The target is a phage tail fiber assembly protein.

Target sequence: MKDAEAEKLFRIREAEGTKNSLMQVAGEHIAPLQDAADLEIATEEETSLLEAWKKYRVLLNRVDTSTAPDIEWPIIPAL

Starting nanobody, numbered sequentially along the chain: QVQLVESGGGLVQPGGSLRLSCAASGFPIEKSFMYWVRQAPGKGPEWLSHMYPYGDNAKYTDSVKGRFTISRDNAKNTLYLQMNSLKPDDTAVYYCVALALEGPPGIYWGQGTQVTVSS

The predicted pose of the binder on its target:
Amino acid sequence: MKDAEAEKLFRIREAEGTKNSLMQVAGEHIAPLQDAADLEIATEEETSLLEAWKKYRVLLNRVDTSTAPDIEWPIIPAL
Amino acid sequence: QVQLVESGGGLVQPGGSLRLSCAASGFPIEKSFMYWVRQAPGKGPEWLSHMYPYGDNAKYTDSVKGRFTISRDNAKNTLYLQMNSLKPDDTAVYYCVALALEGPPGIYWGQGTQVTVSS
């Protein structure tokens, strides 16, 4: 059972790294869309996509990595 | 350079089966979220299935659950979609999509492979 304990800790570390990387990806997608919205030049498509990525980031931030490997990751917005 | 190449599409009769492959290069699929997406004529893209990084955890949309199986071979860096009990409504271009967390991080799409289900 020591192998099971080590596996659990490894999966938690993996999940933490995954969450951090996904937060970075989400931020990179949000930033230019937010700029367009802030300048009041966002298209309808850009506005919808901004909302979708913000919802994704909210759900992602709520992910509890201590439940690894039984994590339900949010699905990226469809493009 | 990141590349995703789909193959295995074709014409099949209703009730038939196909296995799609997606050969990936430039990043490790084991450390990535991997997706199958399809786009039927005149419709928007539909997310069908995906696998989480590290392991075999997979999720399916309701319309394909029980008929389609996503899997991967990390040694070959290749993603698969086994499609059984195919229906005319499954006719679409099927895309492999990766959310790569290592290599150049980003979202990458393949060129697609056509699946046609017709009597």
């Amino acid at each position: 059972m020591k192998d099971a304990e080590a596996e659990k800790l490894f999966r938690i570390r993996e999940a933490e790294g995954t969450k951090n990387s996904l937060m970075q990806v989400a931020g990179e997608h949000i930033a230019p869309l937010q700029d367009a919205a802030d300048l009041e030049i966002a298209t309808e498509e850009e506005t919808s996509l901004l909302e979708a990525w913000k919802k994704y980031r909210v759900l992602l931030n709520r992910v509890d990595t201590s439940t690894a490997p039984d994590i339900e990751w949010p699905i990226i917005p469809a493009l | 350079q990141v590349q995703l190449v789909e193959s295995g599409g074709g014409l099949v009769q209703p009730g038939g089966s196909l296995r799609l492959s997606c050969a990936a290069s430039g990043f490790p699929i084991e450390k990535s979220f991997m997706y199958w997406v399809r786009q039927a004529p005149g419709k928007g893209p539909e997310w069908l299935s995906h696998m989480y990084p590290y392991g075999d955890n997979a999720k399916y949309t309701d319309s394909v659950k029980g008929r389609f199986t996503i899997s991967r071979d990390n040694a070959k860096n290749t993603l698969y979609l086994q499609m059984n009990s195919l229906k005319p409504d499954d006719t679409a271009v099927y895309y492999c999509v990766a959310l790569a967390l290592e290599g150049p991080p980003g979202i990458y799409w393949g060129q697609g492979t056509q699946v046609t289900v017709s009597s």

All structures and effects described here come from computation rather than experiment.

The Gly106→Asp variant should bind the target more avidly than the starting nanobody. With glycine at this CDR3 position, the model finds no convincing way to dock the binder. With aspartate it does, and the new side chain hydrogen bonds to the target's His29. A carboxylate is a natural partner for histidine and may help anchor the loop. This variant becomes the parent sequence, the one on which further replacements are made.

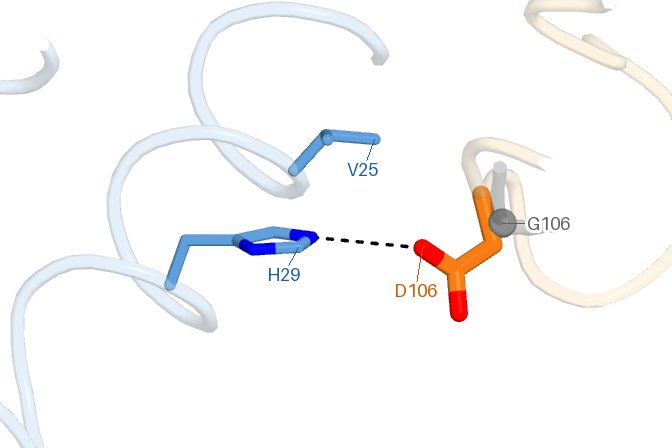
Gly106→Asp near the target's Val25 and His29, with the old residue in gray, the new one in orange and target residues in blue. Each close-up shows one of several predicted models, with close polar atoms joined by dashes; a bond that most other predictions lack is treated as absent in the text.

After Leu101→Asn and Asp106→Arg, predicted affinity is sharply reduced. In the parent sequence, Leu101 in CDR3 rests against the target's Thr18 and Leu22, while Asp106 holds its His29. The variant has no reliable placement. Making the leucine polar or reversing the charge at 106 could each be responsible, and neither replacement is kept.

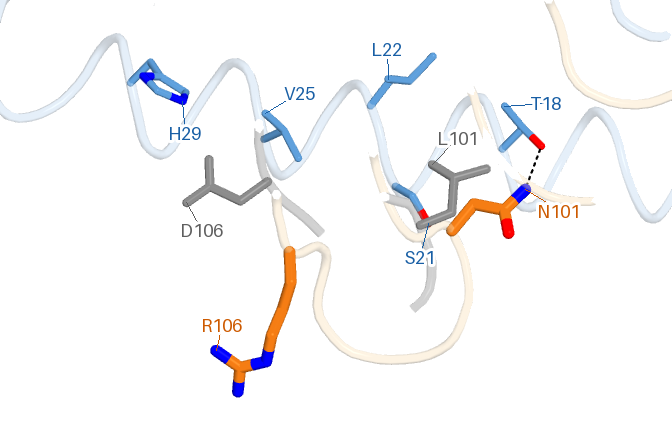
Leu101→Asn and Asp106→Arg, with the target's Thr18, Ser21, Leu22, Val25 and His29.

The thing to know about Phe33→Met with Asp106→Ile is that the pair greatly weakens the predicted interaction. Phe33 in CDR1 nestles against the target's Thr18, Leu22 and Trp73. Methionine lacks its flat ring, and isoleucine cannot reproduce Asp106's hydrogen bond. The docking becomes uncertain, perhaps for both reasons, and the pair is dropped.

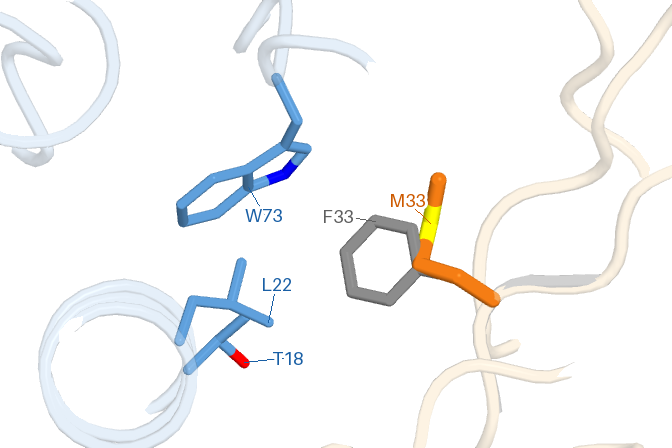
Phe33→Met laid onto the earlier design's pose, beside the target's Thr18, Leu22 and Trp73.

What Tyr54→Phe and Asn57→Tyr do together is boost predicted binding. Both sit in CDR2. The ring at 54 lies against the target's Glu14 with or without its hydroxyl, and neither residue at 57 makes lasting contact. The contacts leave the gain unexplained, but both replacements enter the parent sequence.

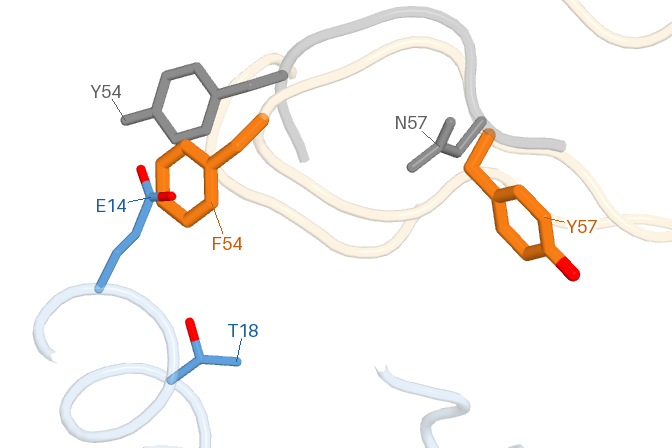
Tyr54→Phe and Asn57→Tyr, with the target's Glu14 and Thr18.

For Pro105→Arg, the computed verdict is strongly destabilizing for binding. This CDR3 proline only grazes the target's Val25 and Glu28, yet the arginine variant has no dependable pose, despite the nearby negative charge. Proline's rigid backbone may help position the neighboring Asp106, and it stays.

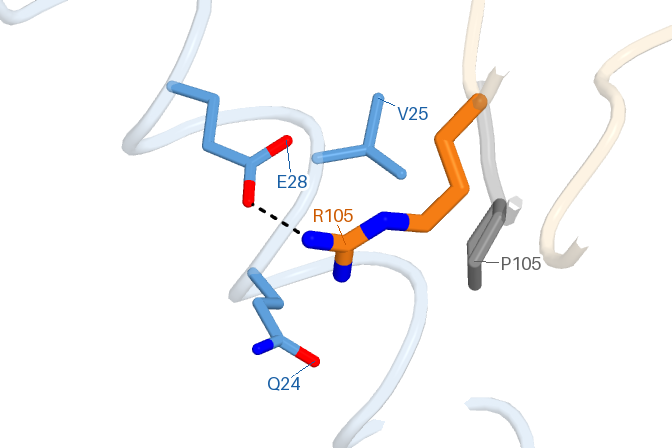
Pro105→Arg beside the target's Gln24, Val25 and Glu28.

Introducing Tyr52→Asp and Pro53→Ala into CDR2 increases the binder's predicted affinity. Tyr52 leans on the target's Trp73 and hydrogen bonds to its backbone, whereas Asp52 keeps only the packing. The binder's residue 53 has no regular partner either way, and its Leu99 loses touch with the target's Val25. Those losses don't explain an improvement, though removing a proline might let the loop settle differently. Both replacements are carried forward.

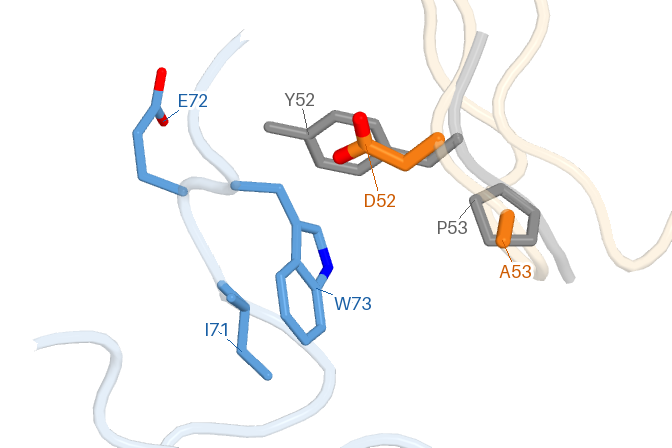
Tyr52→Asp and Pro53→Ala, with the target's Ile71, Glu72 and Trp73.

The variant with His50→Met and Tyr57→Gln should bind less avidly than the parent sequence. In CDR2, His50 sits against the target's Ile75, while methionine merely brushes Ile75 and Trp73. Position 57 still makes no lasting contact. Elsewhere, the binder's Phe54 reaches the target's Thr18, and its Lys59 hydrogen bonds to the backbone of Trp73. These gains may not offset a looser fit at 50, although either replacement could be to blame. Both are discarded.

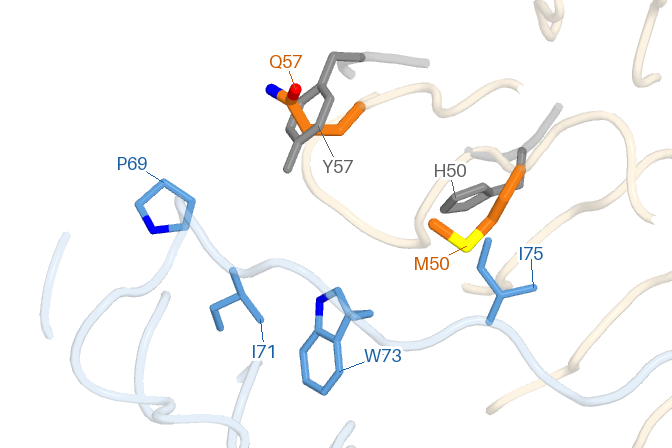
His50→Met and Tyr57→Gln, with the target's Pro69, Ile71, Trp73 and Ile75.

Predicted affinity after Tyr57→Leu and Leu101→Asp is much lower, and no clear pose remains. Tyr57 has no steady contact to lose, but Leu101 covers the target's Thr18 and Leu22, where burying a charge would be costly. That fits the earlier asparagine variant, though neither tests position 101 alone. The parent sequence stands.

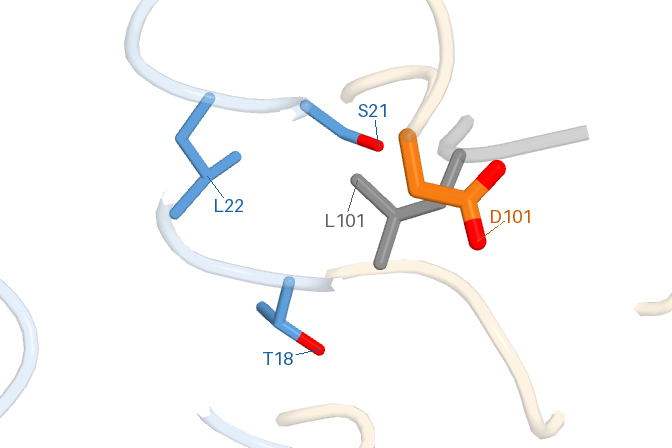
Leu101→Asp laid onto the earlier design's pose, near the target's Thr18, Ser21 and Leu22.

Ile107→Phe considerably weakens the modelled interaction. This CDR3 isoleucine tucks against the target's Val25, Trp53 and Ile76. Phenylalanine is also hydrophobic, but the model can no longer place the binder with confidence, which suggests that the ring is too large or the wrong shape. Isoleucine is retained.

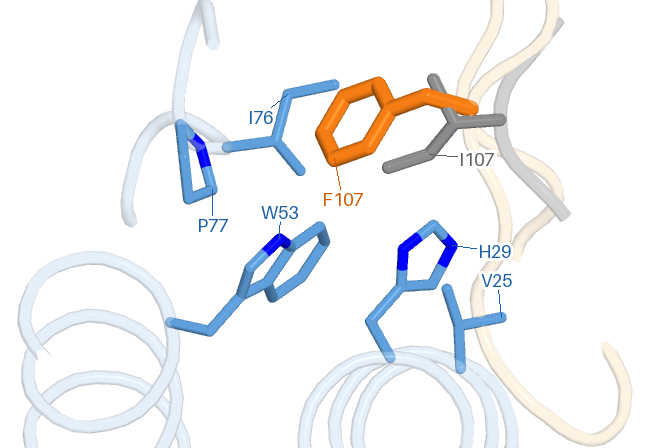
Ile107→Phe laid onto the earlier design's pose, among the target's Val25, His29, Trp53, Ile76 and Pro77.

What Tyr35→Asn and Asp106→Ile do, basically, is cut predicted binding drastically. Tyr35 in CDR1 lies against the target's Ile75 and Ile76, a greasy surface poorly suited to a small amide. Isoleucine at 106 again removes the group that bonds to the target's His29. The variant loses its defined pose and is set aside, with the blame undivided.

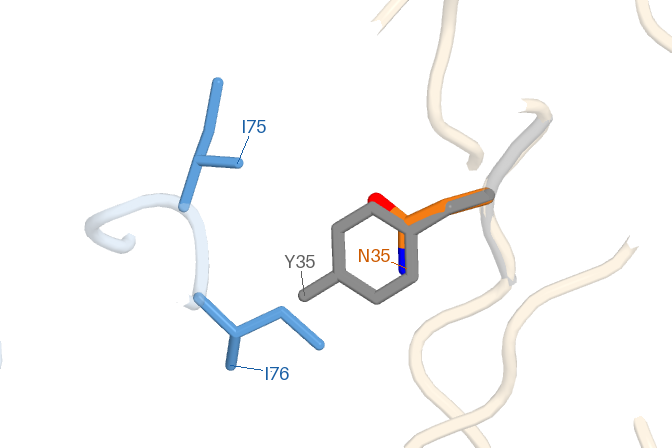
Tyr35→Asn laid onto the earlier design's pose, beside the target's Ile75 and Ile76.

The computed verdict on Leu99→Ala is that it stabilizes binding. Leucine at this CDR3 position presses against the target's Leu22 and Ile76, which alanine only skims. The binder's Pro45 also loses contact with the target's Ala78, and its Trp47 gives up a hydrogen bond to the backbone of Ile76. Relief of crowding is a possible explanation, though the contacts don't show it. Ala99 joins the parent sequence.

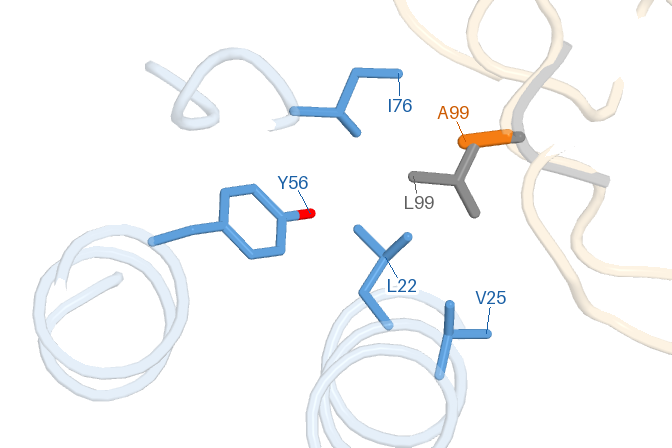
Leu99→Ala, with the target's Leu22, Val25, Tyr56 and Ile76.

Introducing Ile29→Val into the binder's CDR1 greatly decreases predicted affinity. Neither side chain stays in contact with the target, but the interface shifts. The binder's His50 and Asp52 come away from the target's Ile75 and Trp73. Meanwhile, the binder's Pro45 regains Ala78, and its Leu101 meets the target's Ser21 through packing and a backbone hydrogen bond. The effect seems indirect, perhaps through loop support, and this variant is not kept.

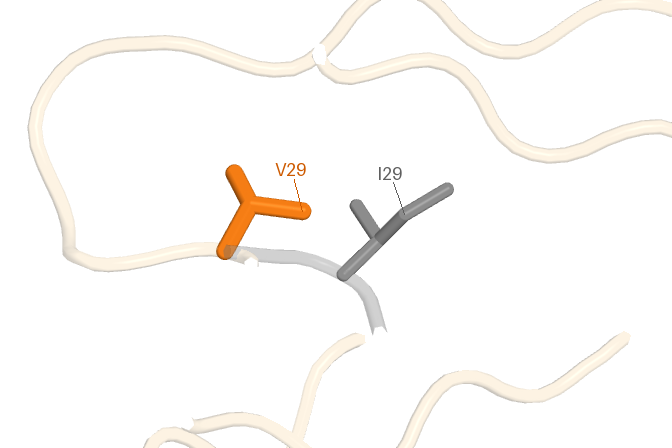
Ile29→Val in the binder, with no target residue close enough to be drawn.

The Tyr35→His variant should bind far less avidly than the parent sequence. Tyrosine's contacts with the target's Ile75 and Ile76 give way to an uncertain docking. Histidine is smaller and more polar, so this result, like the asparagine variant, suggests that the site prefers a larger, more hydrophobic ring. Tyr35 stays.

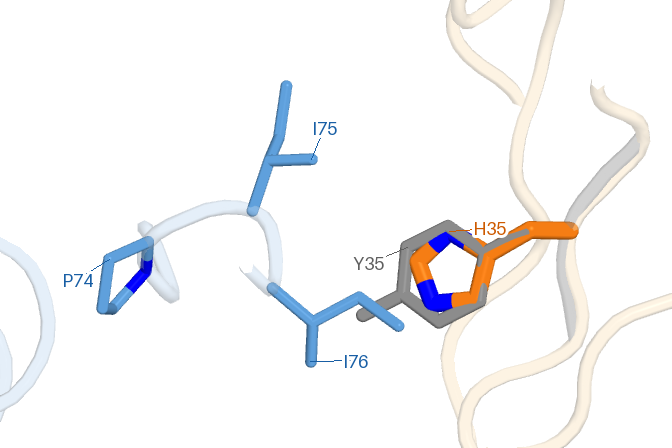
Tyr35→His laid onto the earlier design's pose, near the target's Pro74, Ile75 and Ile76.

After Ile29→Val and Glu30→Asp, expected affinity falls steeply. Both replacements shorten CDR1 side chains that have no persistent target contact, so the contacts cannot explain why the pose dissolves. Valine alone already fares badly, leaving aspartate's role unclear. The pair is dropped.

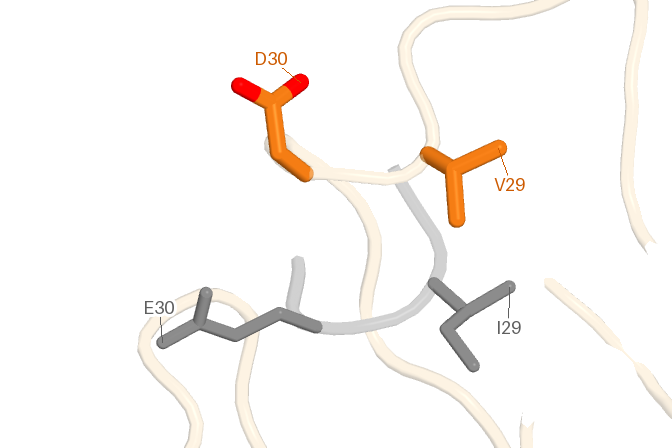
Ile29→Val and Glu30→Asp in the binder, with no target residue close enough to be drawn.

The thing to know about Ile29→Val with Gly55→Ser is that the pair strengthens the predicted interaction. Neither position engages the target steadily, before or after, but the binder's framework Val37 now meets the target's Leu79. Since valine alone does poorly in the same parent sequence, serine in CDR2 makes the difference here, possibly by restricting the loop's flexibility. Serine is not tested without valine, and both are carried forward.

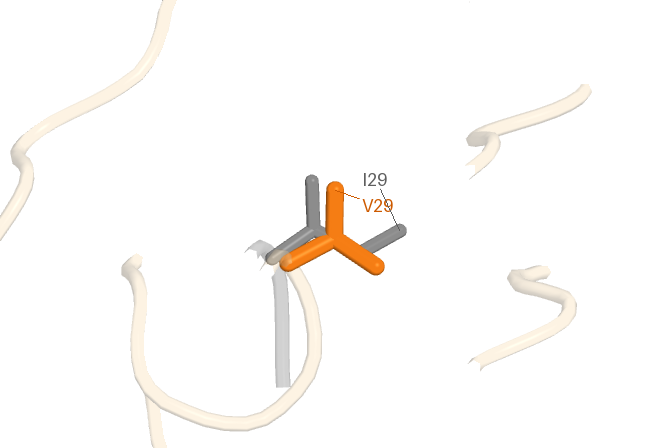
Ile29→Val in the binder, with no target residue near enough to appear.

What Asp106→Ser does is reduce predicted binding substantially. The hydrogen bond to the target's His29 disappears, and serine just grazes its Val25. The binder's Pro105 picks up the target's Ser21 and Gln24, and its Pro45 picks up Ala78, while its Val37 loses Leu79. Serine can form hydrogen bonds, but it probably lacks the reach or charge needed here. Aspartate remains.

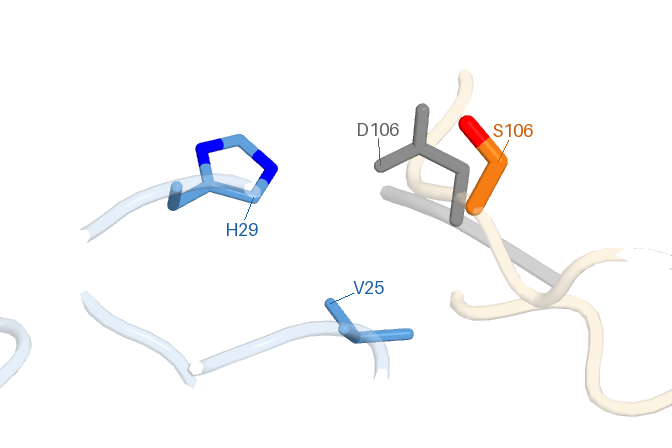
Asp106→Ser beside the target's Val25 and His29.

The best design overall carries Ile29→Val, Tyr52→Asp, Pro53→Ala, Tyr54→Phe, Gly55→Ser, Asn57→Tyr, Leu99→Ala and Gly106→Asp. It is predicted to bind far better than the starting nanobody, with a confidently modelled interface.

Final sequence: QVQLVESGGGLVQPGGSLRLSCAASGFPVEKSFMYWVRQAPGKGPEWLSHMDAFSDYAKYTDSVKGRFTISRDNAKNTLYLQMNSLKPDDTAVYYCVAAALEGPPDIYWGQGTQVTVSS

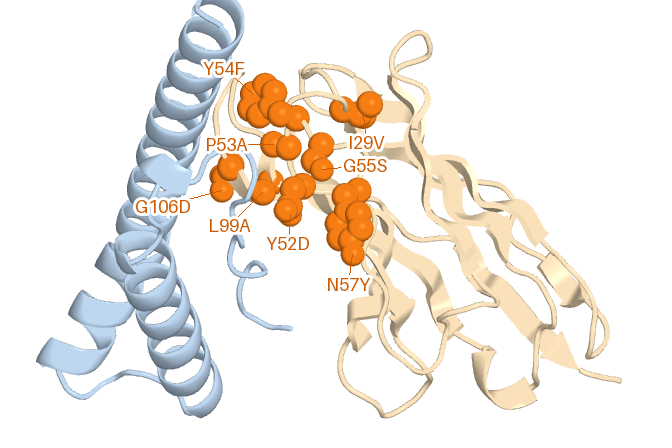
The final complex, with the target in pale blue, the binder in pale orange and side chains that differ from the start as orange spheres.

For this target, the predictions favor well-fitted hydrophobic contacts with a few polar anchors. The binder's Phe33 and Leu101 cover the target's Thr18 and Leu22, with Phe33 also reaching Trp73. Its Ile107 fits against the target's Val25, Trp53 and Ile76. Along the target's C-terminal loop, the binder's Asp52 meets Trp73, His50 and Trp47 meet Ile75, and Tyr35 meets Ile76, while framework residues Val37, Trp47 and Trp109 gather around Leu79. The binder's Phe54 rests on the target's Glu14.

The best-supported polar anchor is aspartate at binder position 106, paired with the target's His29. The binder's Lys59 adds a salt bridge to the target's Glu72, though no variant tests it.

The predictions also favor a small side chain at 99, proline at 105, and valine at 29 only alongside serine at 55. They argue against a bulky ring at 107, smaller polar residues at 35 and giving up Asp106. With less certainty, since these come only in pairs, they also discourage polar residues at 101 and methionine at 33 or 50.